How do you grip a surface that is part helix and part strand, where charged side chains lie beside greasy ones and the backbone offers hydrogen bonds of its own? That was the problem posed by a copper chaperone from a Saprospiraceae bacterium, and our binder was a nanobody. All the structures and effects here were computed, and none was confirmed by experiment.

The target sequence: MTATTEILVFKTDIGSPEAGKRLEPFLAALPAVLRWTVDCDDVDCVLRVEVSERLDPKRIIEQVAAAGFSCEELT

The starting nanobody: QVQLQESGGGLVQAGDSLRLSCAASGRTDSISLMGWFRQAPGKEREFVAGIRWSNGITHYADFVKGRFTISRDNVKNTVYLQMNSLKPEDTAVYYCAAIAIRDRGRPFEAIVYWGQGTQVTVSS

Predicted complex (target, then binder):
Amino acid sequence: MTATTEILVFKTDIGSPEAGKRLEPFLAALPAVLRWTVDCDDVDCVLRVEVSERLDPKRIIEQVAAAGFSCEELT
Amino acid sequence: QVQLQESGGGLVQAGDSLRLSCAASGRTDSISLMGWFRQAPGKEREFVAGIRWSNGITHYADFVKGRFTISRDNVKNTVYLQMNSLKPEDTAVYYCAAIAIRDRGRPFEAIVYWGQGTQVTVSS
């Protein structure tokens, strides 16, 4: 049975793919996180996180902050 | 696709050393970071150590305090975690992880792959 995935979307200040590599250990620490994308060309530097199960967006915000970036949920 | 296989876990006494191995296969050319996480019973999975594939730079969690060393063998596509001065608090399932990145197209994408885990038990 394929698990239902969800997408969480955030505004960040991640300005380049190189800067975005700093997210790697922080987001991987959340077992529900399957993959993510960062749109560095977007004025909002949108971070999309795909999760395998419901995850409180605050958990992602905390990890992105620990990596050194601003992060707020886009609704 | 990346497949990861851990080995080297076991039961040891406090103060002993163990070396964990993780062999990567499949699309290994896309790997950005490989590393180790651990999960003790009743706790959340936590980062232990990672190595950046492009330049070999290592990162360690604070609790490691110089006791663990991550390294890699480019020929075997394998990463190692040398764990010295083991404590009962180090008892956990240790997971190898690989983060693959696609830089083509926009936006860039990162995908996490996990091994099955290897048990490390440290008795006092």

Numbering runs sequentially along each chain, with no antibody scheme. At the outset, the nanobody's CDR3 lay along the target's strand from Leu34 to Asp39, while CDR1 and CDR2 faced the helix bearing Lys21 and Glu24. Each round edited the baseline, meaning the best nanobody so far.

Round one was R52Y, in CDR2. Arg52 had hydrogen-bonded to the backbone of target Lys21 and formed a salt bridge with target Glu24. For the binder carrying R52Y, predicted association was favored over the baseline, and the edit stayed. Tyrosine kept the hydrogen bond but gave up the salt bridge, and binder Arg102 came near the like-charged target Arg35. These contacts do not explain the gain.

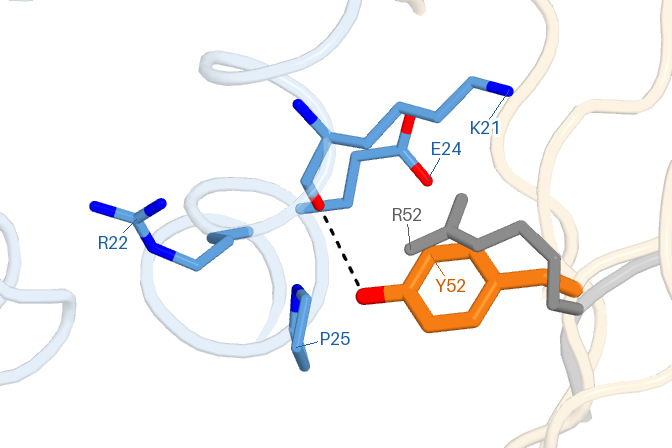
R52Y beside target Lys21 and Glu24, with the old side chain gray, the new one orange and target residues blue. These views use one predicted model apiece and draw its polar contacts as dashes; only those that persist from model to model count as bonds in the text.

Round two combined E109D and I111L in CDR3. Glu109 had paired with target Arg35 and rested on Thr37, while Ile111 leaned on that same arginine. Together the edits weakened predicted binding and were dropped. Both replacements kept their partners, so the cause is unclear, though a shorter acid or a differently branched chain may have fitted less comfortably.

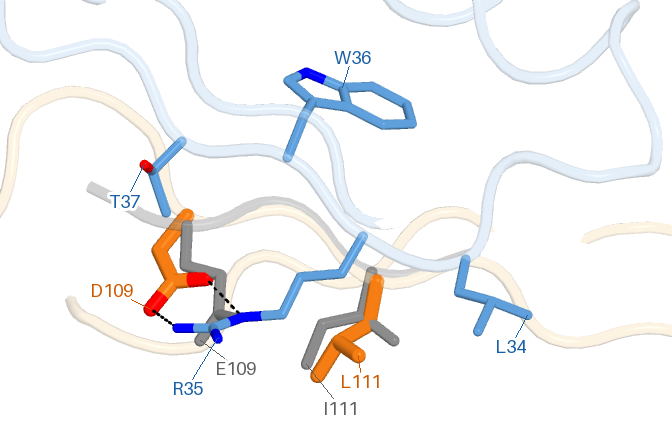
E109D and I111L near target Arg35 and Thr37.

Round three brought I99P and I111F, both in CDR3. Ile99 had sat against target Glu24 and Trp36, and Ile111 against target Arg35. The thing to know about this pair is that it greatly weakened the modelled interaction, and it was discarded. No reliable pose emerged. Proline could have distorted the base of the loop, or phenylalanine could have crowded the strand.

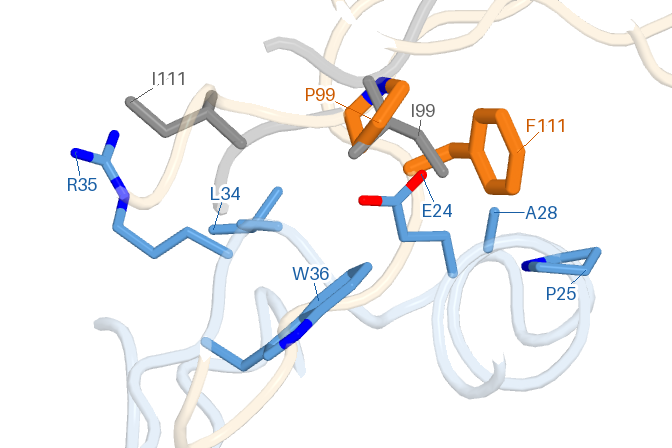
I111F and I99P laid onto the earlier pose, near target Glu24, Arg35 and Trp36.

In round four came A110G and I111E. Ala110 had touched target Trp36 and bonded to it backbone to backbone, and Ile111 lay on target Arg35. For this variant, the predicted strength of binding shrank, so the baseline stood. Glycine kept the hydrogen bond but lost the packing, while glutamate added a salt bridge to Arg35. Perhaps that charge pair could not repay a missing methyl group and a floppier backbone.

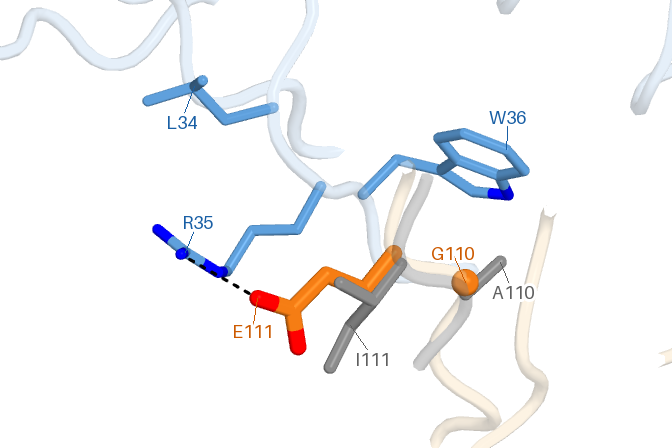
A110G and I111E beside target Arg35 and Trp36.

Round five paired I101F with E109D. Ile101, in CDR3, had only grazed target Glu24, while Glu109 engaged target Arg35 and Thr37. Engineered into the baseline, the edits sharply loosened predicted binding and were set aside. Phenylalanine reached target Lys21, and aspartate kept both partners, so nothing obvious accounts for the drop. E109D had now featured in two losses, though never alone.

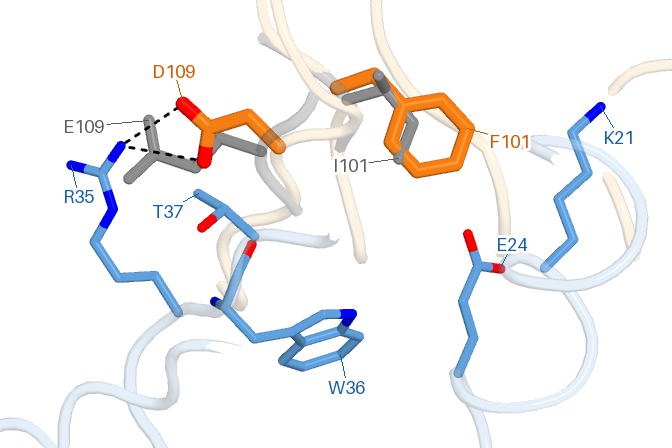
E109D and I101F with target Lys21, Glu24 and Arg35.

Round six moved to CDR1 with S32D and L33F. Ser32 had hydrogen-bonded to target Glu24, which Leu33 by now merely brushed. Due to these edits, the computed interaction was reinforced, and both joined the baseline. Aspartate formed a salt bridge with target Lys21, despite also sitting near the negative Glu24, and phenylalanine covered target Glu24 and Pro25. The charge pair, the broader packing or both could have helped.

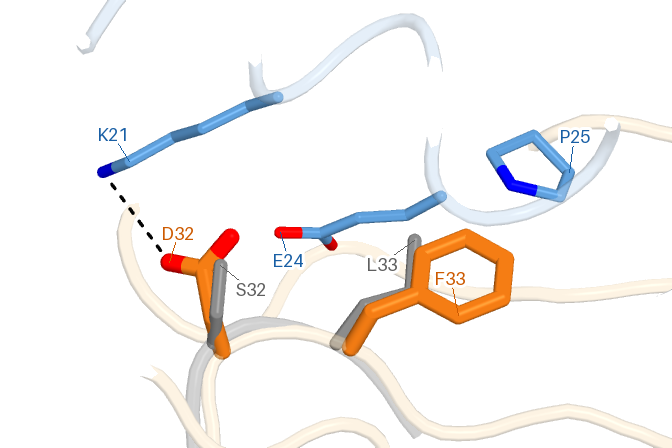
S32D and L33F against target Lys21, Glu24 and Pro25.

Round seven made D32M and F108Y. Asp32 had held that salt bridge, while Phe108 in CDR3 nestled against target Pro17 and Val38, sharing a backbone hydrogen bond with the valine. For the binder carrying both, predicted association was heavily disfavored, and neither was kept. The nanobody could not be placed with confidence. Removing the partner of Lys21 was a plausible cause, but this round could not separate the edits.

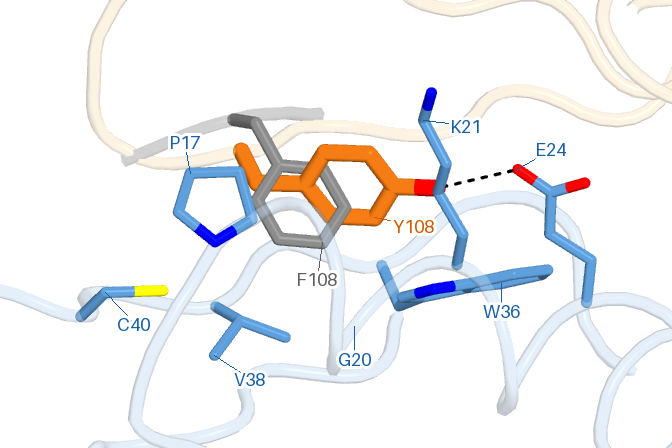
F108Y near target Pro17, Gly20 and Val38.

Round eight tried S54Q and I99V. Ser54 in CDR2 had scarcely reached target Lys21, and Ile99 rested on target Glu24 and Trp36. The pair left predicted binding essentially unchanged, and the baseline remained. Glutamine found no lasting partner, while valine kept both contacts, suggesting that a slightly smaller branched residue could do the job at 99.

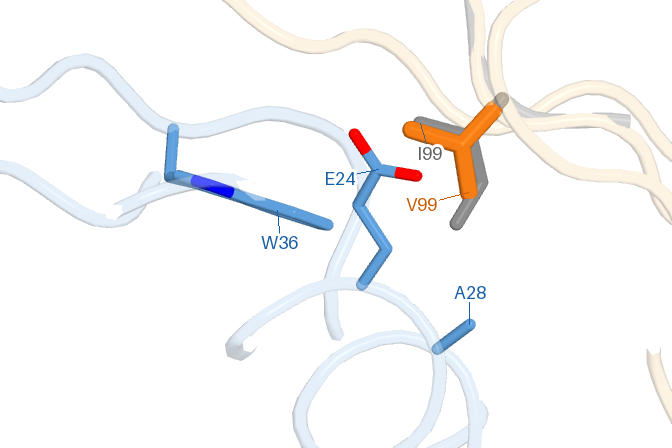
I99V beside target Glu24 and Trp36.

Round nine was I101V, at a residue in only glancing contact with target Glu24. The thing to know here is that the edit left the modelled interaction about where it was, and it was not adopted. Valine skimmed the same glutamate, although binder Tyr52 stopped packing against target Lys21. The missing carbon apparently contributed little.

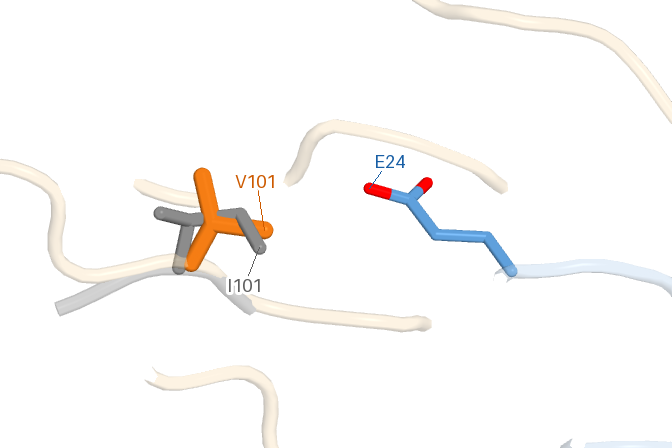
I101V next to target Glu24.

Round ten was E109R, replacing the glutamate that bridged to target Arg35 and lay on Thr37. For this variant, the expected strength of binding shrank drastically, and the glutamate stayed. There was no trustworthy pose to inspect, but putting a positive charge opposite an arginine probably turned attraction into repulsion.

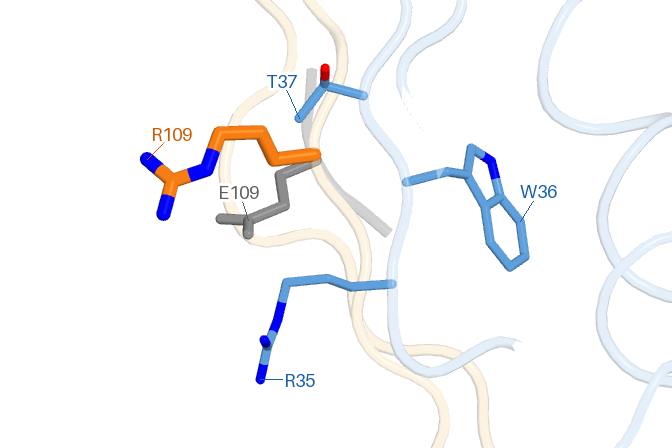
E109R laid onto the earlier pose, beside target Arg35 and Thr37.

Round eleven combined S54A and P107V. Ser54 had been at the fringe of target Lys21, and Pro107 in CDR3 lay over target Thr37 and Asp39. Engineered into the baseline, the edits roughly preserved predicted binding and were not carried forward. Alanine made no stable contact, and valine touched only Asp39, while binder Arg106 gained a backbone hydrogen bond to target Cys40. The loop seemed able to manage without proline's rigidity.

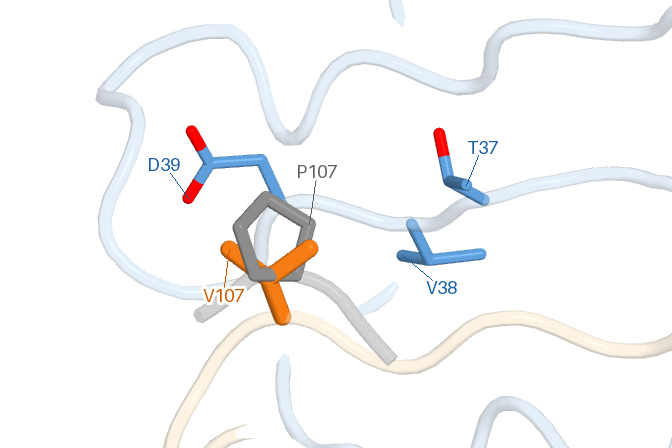
P107V near target Thr37 and Asp39.

Round twelve joined Y52R with F108Y. Tyr52 had both leaned on target Lys21 and bonded to its backbone, and Phe108 met target Pro17 and Val38. Due to these edits, the computed interaction was undermined, so both were dropped. Arginine recovered its salt bridge with target Glu24 but did not pack on Lys21. Tyr108 kept Val38, lost Pro17 and hydrogen-bonded to Glu24. Given round one, the reversion at 52 likely bore some of the cost.

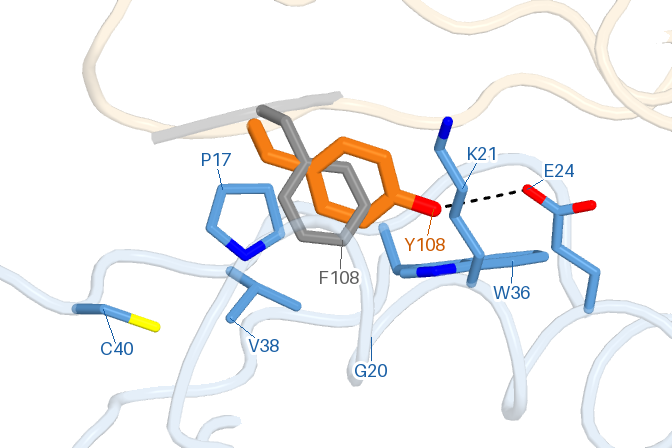
F108Y with target Pro17, Glu24 and Val38.

Round thirteen was D32N. Asp32 had lain against target Lys21 and Glu24, pairing its charge with the lysine. For the binder carrying D32N, predicted association was strongly disfavored, and aspartate was retained. Asparagine still touched Lys21 and hydrogen-bonded to Glu24, but the salt bridge vanished, as did the packing of binder Tyr52 on Lys21. Since the two side chains are nearly the same shape, the charge was very likely what mattered.

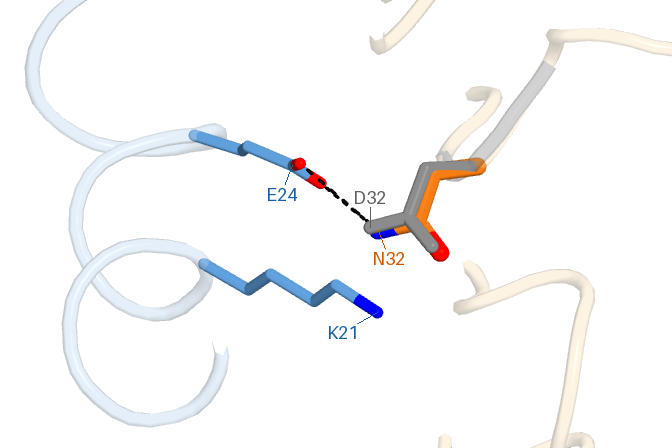
D32N beside target Lys21 and Glu24.

Round fourteen made P107W and F108Y. Pro107 had covered target Thr37 and Asp39, and Phe108 target Pro17 and Val38. These edits strengthened predicted binding and entered the baseline. Tryptophan took over the proline's partners, while tyrosine kept those of phenylalanine, added packing on target Gly20 and hydrogen-bonded to its backbone. Binder Arg106 also gained backbone partners in target Gly15 and Cys40. The loop may have seated better as a whole, but F108Y had also appeared in two losses, and neither edit was tested alone.

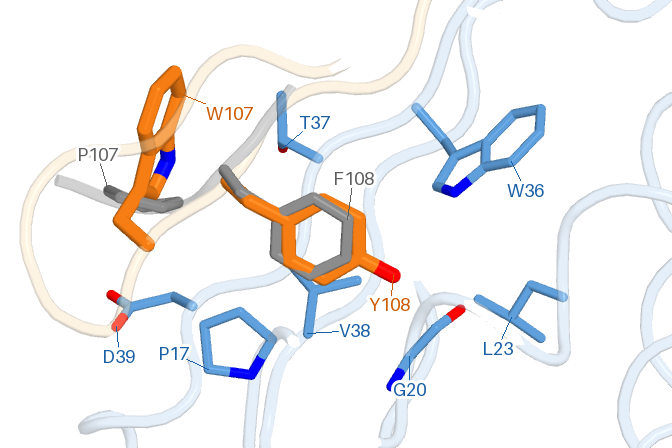
F108Y and P107W against target Pro17, Gly20, Thr37, Val38 and Asp39.

Round fifteen was I101L, where isoleucine still hardly met target Glu24. The thing to know about I101L is that it left the modelled interaction much the same, so isoleucine stayed. Leucine reached target Lys21, as phenylalanine had earlier, without evident benefit. This looked like a peripheral position that tolerated modest aliphatic swaps.

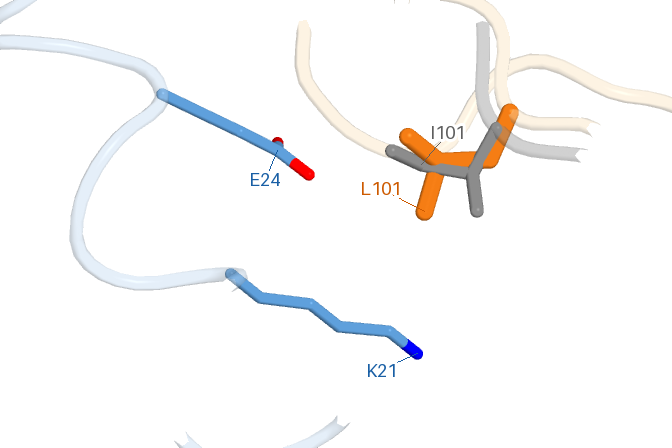
I101L near target Lys21 and Glu24.

Round sixteen was A110K, at the alanine tucked against target Trp36 and bonded to its backbone. For this variant, the predicted strength of binding fell steeply, and the edit was rejected. The nanobody shifted, with lysine bonding to the backbones of target Leu27, Leu30, Val33 and Leu34 instead, and binder Asp32 losing its salt bridge. Most likely, the long charged chain could not fit where a methyl group had been.

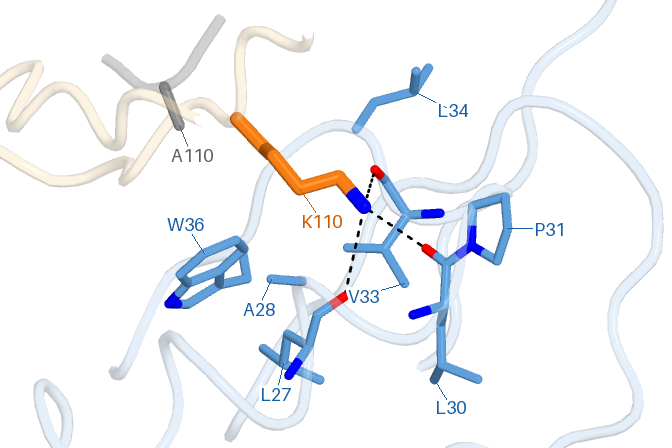
A110K with the old binder laid onto the new pose, near target Leu27, Leu30, Val33, Leu34 and Trp36.

Round seventeen was F33L, removing the ring that spanned target Glu24 and Pro25. Engineered into the baseline, it loosened predicted binding, and phenylalanine was kept. Leucine held on to Glu24 but lost Pro25. Aromatic rings often stack well on proline, and this reversion suggested that the ring had contributed in round six.

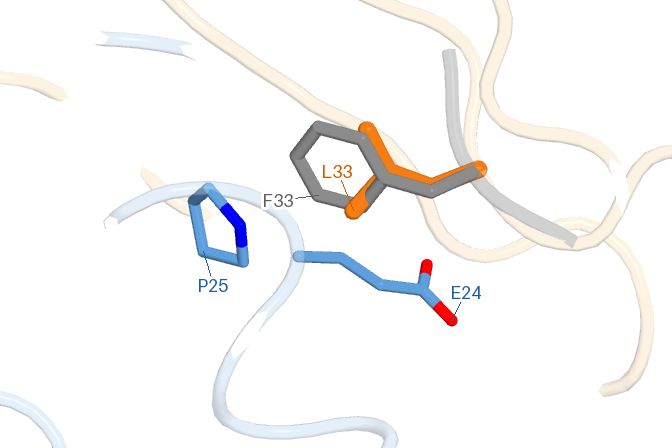
F33L beside target Glu24 and Pro25.

Round eighteen combined Y52F and Y108R. Tyr52 had lain on target Lys21 and Glu24, bonding to the lysine's backbone, and Tyr108 had engaged target Pro17, Gly20 and Val38. Due to these edits, the computed interaction was severely undermined, and both were discarded. Phenylalanine kept the packing without the hydrogen bond. Arginine lost Gly20 and the packing on Val38, and brought a positive charge near Lys21. Lost hydrogen bonds and repulsion may both have mattered.

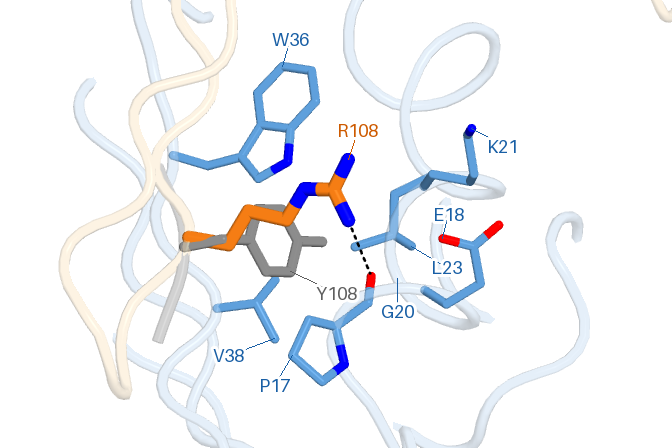
Y108R near target Pro17, Gly20, Lys21 and Val38.

The best design overall came from round fourteen and carried S32D, L33F, R52Y, P107W and F108Y. It was predicted to bind far better than the starting nanobody, with a confidently modelled interface.

Its sequence: QVQLQESGGGLVQAGDSLRLSCAASGRTDSIDFMGWFRQAPGKEREFVAGIYWSNGITHYADFVKGRFTISRDNVKNTVYLQMNSLKPEDTAVYYCAAIAIRDRGRWYEAIVYWGQGTQVTVSS

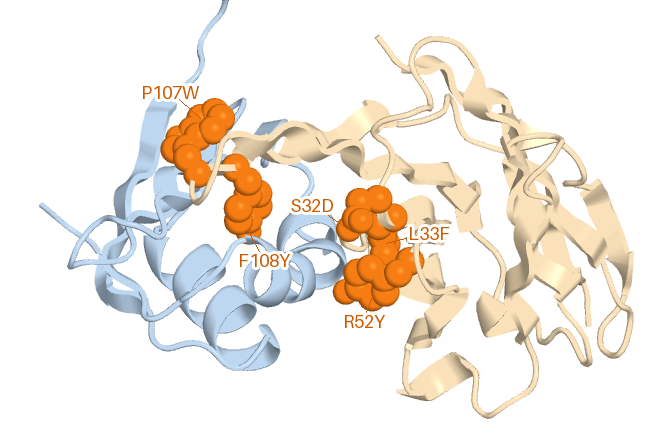
The whole final complex, with the target pale blue, the binder pale orange and the side chains that differ from the start as orange spheres.

So what does this target want? Along its helix, the predictions favor a negative charge at binder position 32 facing target Lys21, phenylalanine at 33 over target Pro25, and tyrosine at 52. Along its strand, they favor a CDR3 that bonds backbone to backbone through 108, 110 and 112, with tryptophan and tyrosine together at 107 and 108, alanine at 110 against target Trp36, and a branched hydrophobic residue at 99. Glu109 and Ile111 were never bettered beside target Arg35, although the glutamate's salt bridge was absent from the final model. Binder Arg106 and the framework residues Phe37, Glu44 and Phe47 also made contacts but were never varied, while 54 and 101 seemed to matter little under modest swaps.

The predictions argue against neutralizing 32, putting a positive charge at 109 or a long charged chain at 110, and, less certainly, against proline at 99 or arginine at 108. They favor choosing each charge for the target residue it faces, and adding rings only where they leave the backbone pairing intact.